Scientist: The target is a DUF2059 domain-containing protein from Rhodanobacteraceae.

Target sequence: MRLRTIGFLALLLTTSPIFAADAPPSDASVHELLQVMQAHKLVDSMMGQVKGMMQKSEQQSLAGSSVDAAEQKILDQQDSEVYEVMRQALSWESLEPVYIDMYKKSFSQKEVNDMVAFYKSPSGQAVVVKMPLLMQQGMQIMQKKIAVLMPDMQKIAQETTSKLAAYKASKDKAPAPSTNTSGKSDG

Starting binder: ERERERERERERERLLANPMLFAFSLPSGYQIFARLGASPVAFRAYIENLLKGYSPEEAIERGLRAA

This is the structural model for those sequences.
């Protein structure tokens, strides 16, 4: 009876192939997955897009403005500081260990192997190449939609700011807001 | 409250685990800060909070507070 009990415990331990299939992937297999996904190239491409967006946003916000040399230097310095933070924090040397740790916590070796096989397939390569382009197009469409909505959002924010100011004034002083000055100029 | 913290941790891990979603959160997040007129300090804080594993929504909120 006792020997049979020990044998059943050993049998239960030998059924752990399910748990072994859930074992974390090797560092090398996650490395390969990230390579076939071109994750390094994708992060670099998105950092380049942010840099380009910073330059475009600055040009648009300065349109019709006179910016002197001192103001231009301040703006250039801010852009350089933001880009350097991104470059340091998002260098592949910084990110890859983070991804290896996350994948070892999140996926089994079998799942990583299956993802590698997917990304090596023709469809997986199409995702790697084409999905970033679709997501960039989606961002451009969203920018256009946000631009249409921005006047309404700004109106709501102004009305809210006015309501809060009026409320605070009424709490501090009874008669404060009775001045009817045309101090609100257009612009 | 501890369950809400666990949900946020799981969400953070899911976002970071997809390099494509993480990479796109960089320009899409910048676009939000630029349209709100936020300083580069706000966007820097957003990036730092993304790397800590906060959701894009929470990283935006934290970035705006840092400005």
């Amino acid at each position: 009876m006792r020997l049979r009990t020990i044998g059943f415990l050993a049998l239960l331990l030998t059924t752990s192939p399910i748990f072994a299939a859930d074992a974390p992937p090797s560092d090398a297999s996650v490395h390969e997955l990230l390579q076939v996904m071109q994750a390094h190239k994708l992060v670099d491409s998105m950092m380049g897009q942010v840099k380009g967006m910073m330059q475009k946003s600055e040009q648009q916000s300065l349109a019709g403005s006179s910016v002197d040399a001192a103001e231009q230097k301040i703006l250039d310095q801010q852009d350089s500081e933001v880009y350097e933070v991104m470059r340091q924090a998002l260098s592949w040397e910084s990110l890859e260990p983070v991804y290896i740790d996350m994948y070892k916590k999140s996926f089994s070796q079998k799942e990583v192997n299956d993802m590698v096989a997917f990304y090596k397939s023709p469809s997986g390569q199409a995702v790697v190449v084409k999905m970033p382009l679709l997501m960039q197009q989606g961002m451009q469409i969203m920018q256009k939609k946000i631009a249409v909505l921005m006047p309404d959002m700004q109106k709501i924010a102004q009305e809210t700011t006015s309501k809060l100011a009026a409320y605070k004034a009424s709490k501090d002083k009874a008669p404060a807001p009775s001045t009817n000055t045309s101090g609100k100029s257009d612009g | 409250e501890r369950e809400r913290e666990r949900e946020r941790e799981r969400e953070r891990e899911r976002l970071l685990a997809n390099p494509m979603l993480f990479a796109f959160s960089l320009p899409s997040g910048y676009q939000i800060f630029a349209r709100l007129g936020a300083s580069p300090v706000a966007f820097r804080a957003y990036i730092e909070n993304l790397l800590k594993g906060y959701s894009p929504e929470e990283a935006i909120e934290r970035g705006l507070r840092a400005a």

Colleague: Every structure here, and every verdict on whether binding rises, falls or holds, is computed rather than measured.

Scientist: Does L21Y, in the binder's second helix, reduce predicted binding?

Colleague: Yes, it reduces it. Leu21 only grazes the target's Met135, and tyrosine finds no lasting partner. Elsewhere, binder Leu16 loses its backbone hydrogen bond to target Tyr99, and binder Ile47 leaves target Met86. The larger ring may disturb how the binder sits.

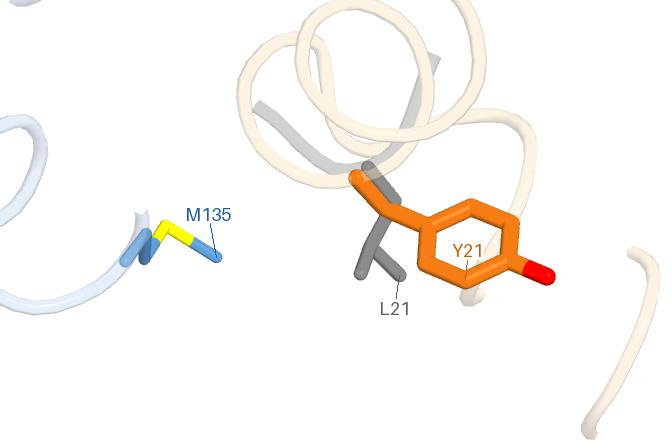
L21Y near target Met135, with the old side chain gray, the new one orange and target residues blue. The close-ups each come from a single predicted structure, whose polar contacts are dashed; the discussion ignores those that don't recur across predictions.

Scientist: Should P19E with L21V, both in the second helix, be considered a downgrade?

Colleague: Yes, a large predicted downgrade, with no reliable bound arrangement. The binder's Pro19 rests against the target's Met37, Ala39 and Tyr99. Glutamate would put a charge in that largely nonpolar patch, a plausible cause, though the valine's share can't be separated.

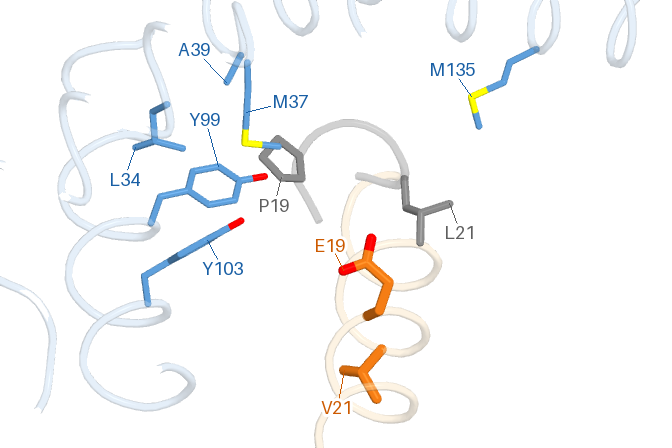
P19E and L21V overlaid on the earlier pose, near target Met37, Ala39, Tyr99 and Met135.

Scientist: Hypothetically, would P27F make this binder worse or better?

Colleague: Far worse, by prediction. Pro27, in the binder's second helix, nestles among the target's Met46, Val50, Met53 and Met139. With phenylalanine, no convincing complex emerges. The ring may be too bulky for that spot as this template sits.

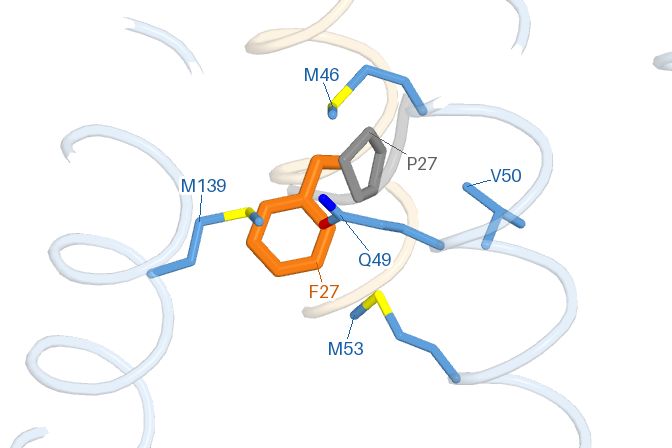
P27F overlaid on the earlier pose, among target Met46, Val50, Met53 and Met139.

Scientist: Does combining A17L and I32H reduce binding?

Colleague: No, it is predicted to increase it, and this candidate becomes the template. In the binder's first helix, Leu17 keeps alanine's backbone hydrogen bond to target Tyr103 and adds nonpolar contact with that residue and Met102. Position 32, in the second helix, has no stable target partner before or after. Leucine's reach is the more visible explanation, but neither mutation is tested alone.

Other contacts shuffle too. The binder's Leu21 and Leu26 gain the target's Met135 and Met46 respectively, while its Met20 and Ala23 lose them. Binder Arg44 gains a hydrogen bond to the backbone of target Val85.

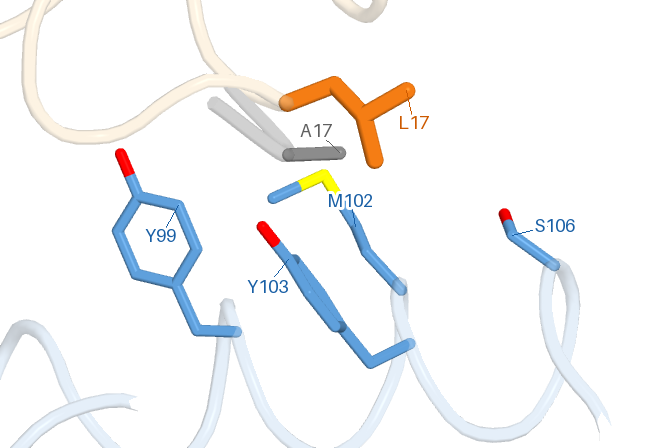
A17L beside target Tyr99, Met102, Tyr103 and Ser106.

Scientist: I'd like to know whether L16F with F22L is a downgrade from the new template.

Colleague: Yes, a steep one in the prediction, leaving the binder's placement unresolved. Its Leu16 touches target Met102 and hydrogen-bonds through the backbone to Tyr99, while its Phe22, in the second helix, leans on target Leu90. Both replacements remain hydrophobic, which suggests that shape matters at one or both sites.

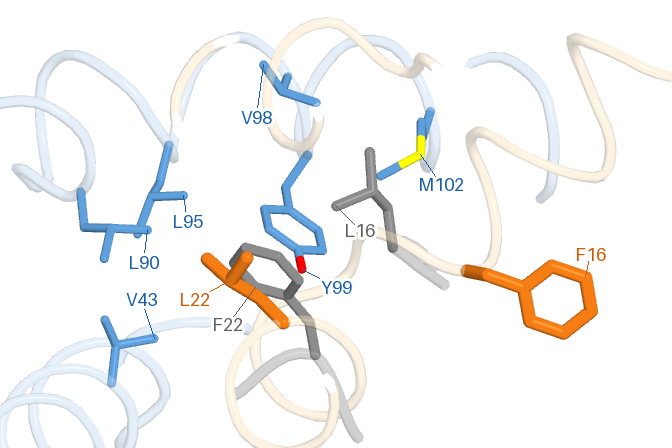
L16F and F22L overlaid on the earlier pose, near target Leu90, Leu95, Tyr99 and Met102.

Scientist: Would L51F, in the third helix, make the binder worse or better?

Colleague: Worse, as modelled. Leu51 contacts the target's Leu95 and Val98, and phenylalanine keeps both while reaching Tyr99. Binder Met20 and Phe24 also pick up contacts. However, binder Leu21 leaves target Met135, and Arg44 loses its hydrogen bond to target Val85. Accommodating the ring may cost more elsewhere than it gains locally.

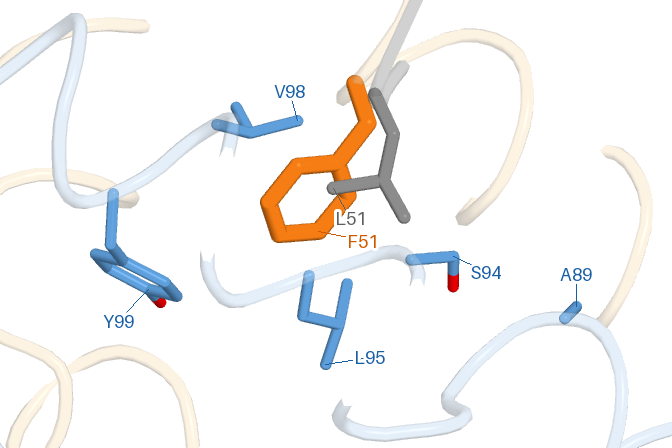
L51F beside target Leu95, Val98 and Tyr99.

Scientist: Does E13K with F22Y reduce binding?

Colleague: Yes, sharply in the prediction, and no dependable complex forms. Glu13, in the binder's first helix, only brushes target Ser106, and lysine reverses its charge. Tyrosine adds a hydroxyl to the ring that meets target Leu90. A polar group could be costly in those greasy surroundings, but either mutation may be responsible.

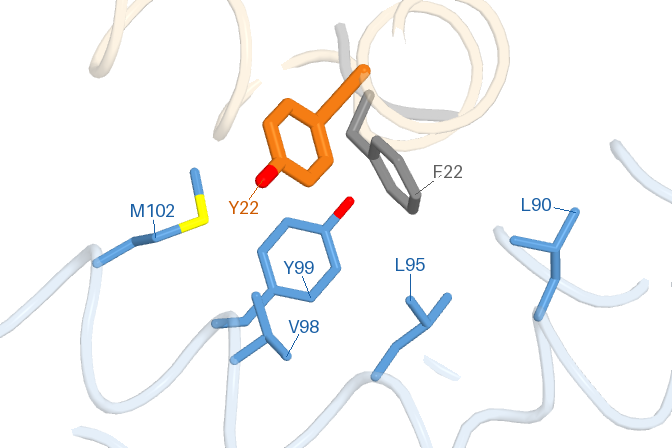
F22Y near target Leu90, Leu95 and Tyr99.

Scientist: Should we count F24Q with R44F as a downgrade?

Colleague: Yes, a major computed downgrade. Phe24, in the binder's second helix, spans the target's Leu42, Met46, Pro132, Met135 and Met139. Glutamine retains only Met135 as a packing partner and hydrogen-bonds to the backbone of Pro132. In the third helix, Phe44 gives up arginine's hydrogen bond to target Val85 but extends to Met86 and Ala89. Binder Phe22 and Leu26 both come away from target Leu90. The new contacts apparently fail to repay those losses.

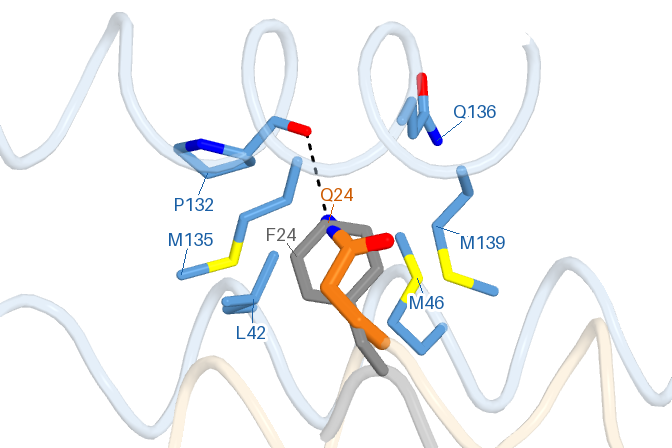
F24Q among target Leu42, Met46, Pro132, Met135 and Met139.

Scientist: Hypothetically, would F22R alone be worse or better?

Colleague: Much worse, with no trustworthy docking predicted. This isolates the binder's position 22, where a charged side chain replaces the ring against target Leu90. Together with the leucine and tyrosine candidates, it suggests that the site favors phenylalanine's shape and nonpolar character.

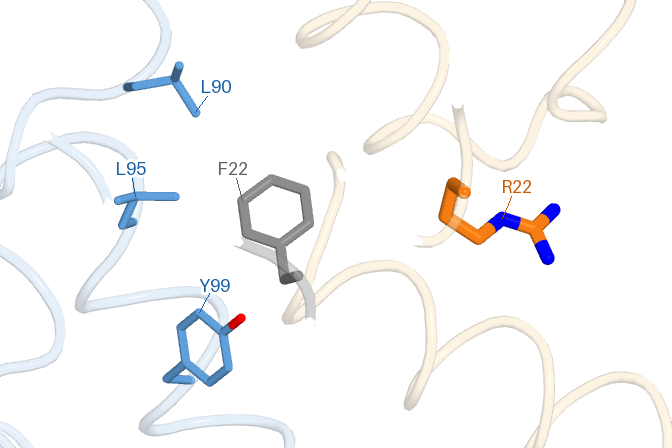
F22R overlaid on the earlier pose, near target Leu90, Leu95 and Tyr99.

Scientist: Does P27F reduce binding when made on the current template?

Colleague: No, here it is predicted to increase it, and the candidate becomes the template. Pro27 touches the target's Met46, Gln49 and Met53, whereas Phe27 lies along Met53, Met54 and Ser57. The whole binder shifts. Its Glu9 and Arg12 form salt bridges with target Lys105 and Asp101 respectively, although Arg12 also comes near the like charge of Lys105. Binder Leu17 loses its hydrogen bond to target Tyr103, and Pro19 leaves target Met37 and Ala39.

The two P27F candidates differ only by A17L and I32H, so that background presumably allows a pose with room for the ring.

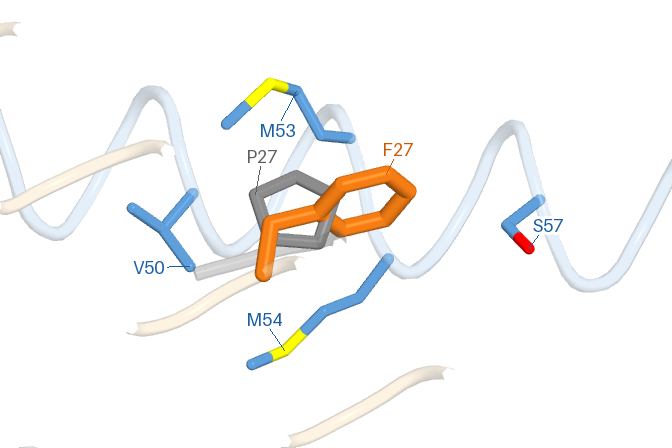
P27F with the old binder overlaid on the new pose, beside target Val50, Met53, Met54 and Ser57.

Scientist: Is L51E a downgrade from that template?

Colleague: Yes, a severe predicted downgrade, with no settled position on the target. The binder's Leu51 now sits against target Leu90 and Leu95, which offer a carboxylate nothing to pair with. Since phenylalanine also fared worse, the site seems to prefer a medium-sized hydrophobic residue.

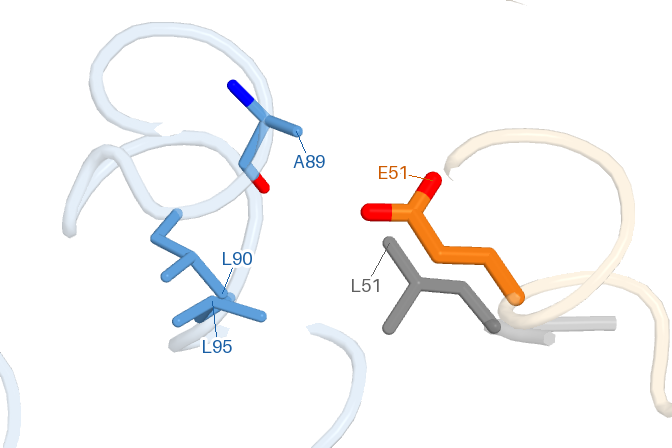
L51E near target Ala89, Leu90 and Leu95.

Scientist: Would F22I with P40Y make the binder worse or better?

Colleague: Considerably worse, and the modelled complex becomes uncertain. Binder Phe22 now bridges target Met46 and Leu90, and branched isoleucine may not cover the same surface. Pro40, in the binder's third helix, only skims target Val85, but losing proline could alter the local backbone. The effects can't be separated.

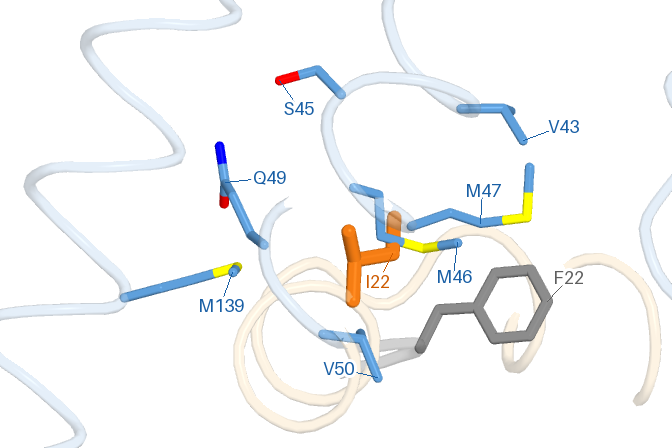
F22I overlaid on the earlier pose, near target Val43, Met46 and Val50.

Scientist: Does E9D with I47W reduce binding?

Colleague: Yes, greatly by prediction, and no credible arrangement remains. In the binder's first helix, aspartate keeps the charge but shortens the reach toward target Lys105. In the third, tryptophan is far bulkier than Ile47, which fits against target Met86, Ala89 and Leu90. A strained salt bridge, crowding or both could explain it.

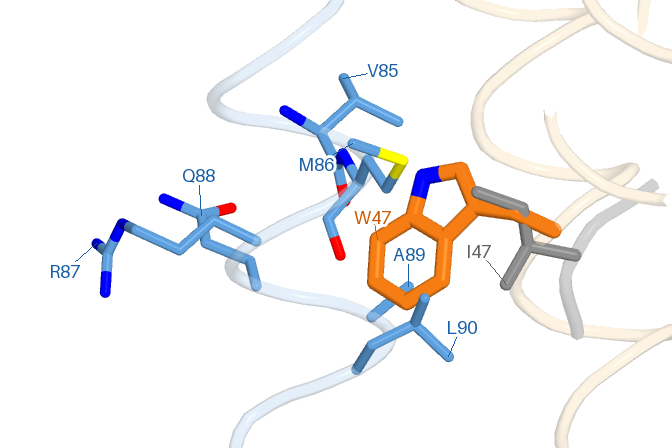
I47W overlaid on the earlier pose, near target Met86, Ala89 and Leu90.

Scientist: I'd like to know whether L16R with F24E counts as a downgrade.

Colleague: Yes, a large one as computed, without a well-defined complex. Binder Leu16 lies against target Val98, Tyr99 and Met102, and binder Phe24 now meets target Met53, Met142 and Ile146. Each mutation puts a charge on a hydrophobic surface, where shedding water is probably expensive.

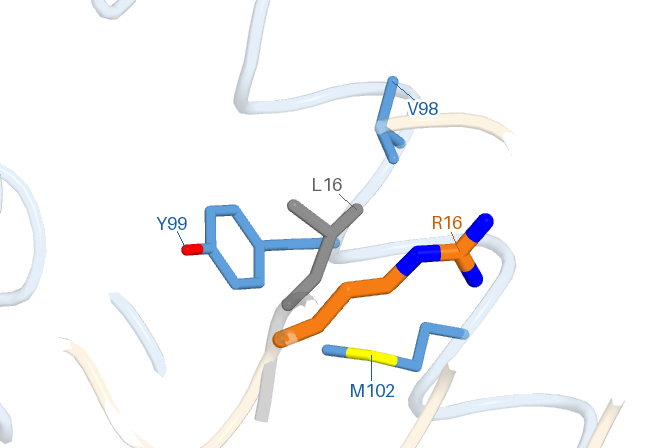
L16R beside target Val98, Tyr99 and Met102.

Scientist: Hypothetically, are P19F and L26Y together worse or better?

Colleague: Far worse in the prediction, which can't place the binder with any certainty. Both sit in its second helix, Pro19 against target Leu42 and Met135, and Leu26 against target Met46, Val50 and Leu90. Aromatic rings may overfill either site, and Pro19 may also help start the helix.

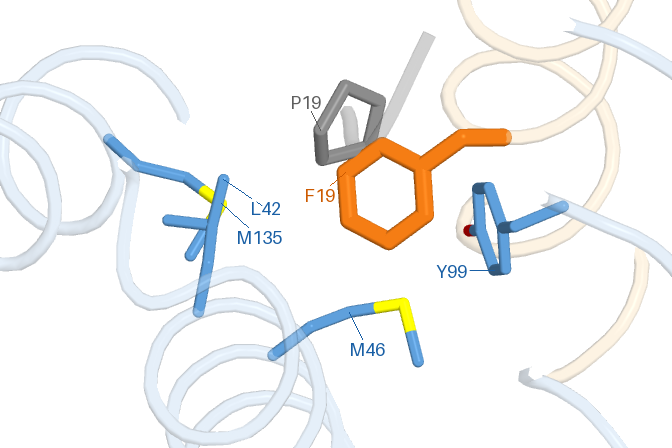
P19F overlaid on the earlier pose, near target Leu42, Met46, Tyr99 and Met135.

Scientist: Does E13A with F24V reduce binding?

Colleague: No, predicted binding increases, and this becomes the template. Binder Ala13 stays against target Met102 but loses glutamate's hydrogen bond to Ser106. Val24 gives up the ring's contacts with target Met53, Met142 and Ile146, and just grazes Met139. The contacts don't explain the gain. Alanine favors helices, and valine stays nonpolar where glutamine and glutamate did not, but neither mutation can take the credit alone.

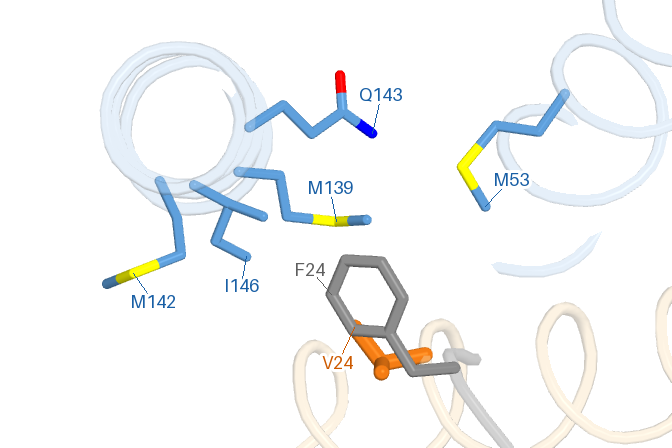
F24V near target Met53, Met139, Met142 and Ile146.

Scientist: Should R12V with L26F be considered a downgrade?

Colleague: Yes, a heavy predicted downgrade, with the docking left in doubt. Binder Arg12 lies along target Val98 and Met102 and pairs with Asp101, a salt bridge valine can't make. Phenylalanine may crowd target Met46, Val50 and Leu90 where binder Leu26 fits. That would agree with the tyrosine candidate, although both carry a second mutation.

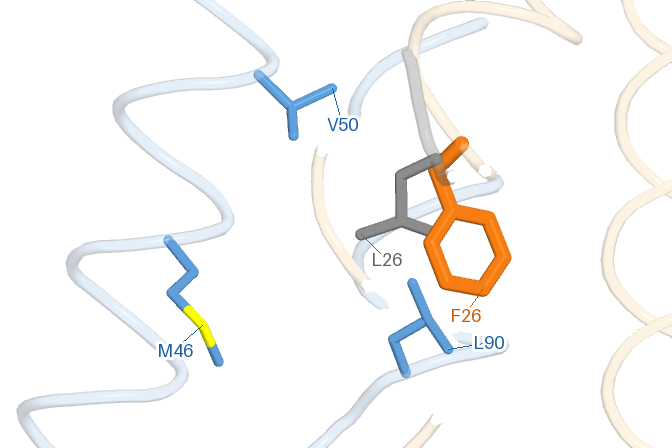
L26F among target Met46, Val50 and Leu90.

Scientist: Which design comes out best overall?

Colleague: The one carrying E13A, A17L, F24V, P27F and I32H. It is predicted to bind far better than the start, with a confidently modelled interface.

Final binder: ERERERERERERARLLLNPMLFAVSLFSGYQHFARLGASPVAFRAYIENLLKGYSPEEAIERGLRAA

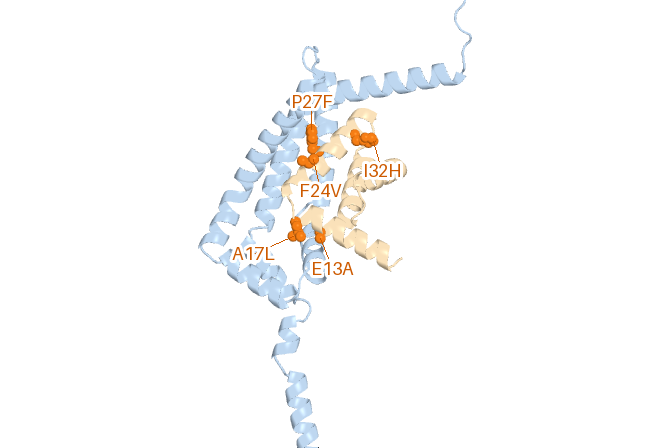
The final complex, with the target pale blue, the binder pale orange and the side chains that differ from the start as orange spheres.

Scientist: What does this target want from a binder?

Colleague: The predictions favor close-fitting nonpolar side chains across its methionine-rich helices. On the binder's first helix, that means Leu16 and Leu17 against the target stretch from Val98 to Tyr103, with Glu9 and Arg12 supplying salt bridges to target Lys105 and Asp101.

On the second helix, they favor compact Pro19 by target Leu42 and Met135, with Met20 and Ala23 against target Met139. Phe22 and Leu26 cover target Met46 and Leu90, and Phe27 lies along target Met53 and Met54 where the pose allows. A small nonpolar residue suffices at 24. On the third, Phe43 and Ile47 cover target Met86, Leu51 meets target Leu95, and Arg44 hydrogen-bonds to target Gln88.

The predictions disfavor replacing the binder's Phe22, or putting a charge or ring at 51. Less certainly, because the evidence comes from paired mutations, they also argue against charges at binder positions 16, 19 and 24, and larger rings at 16, 19, 26 and 47.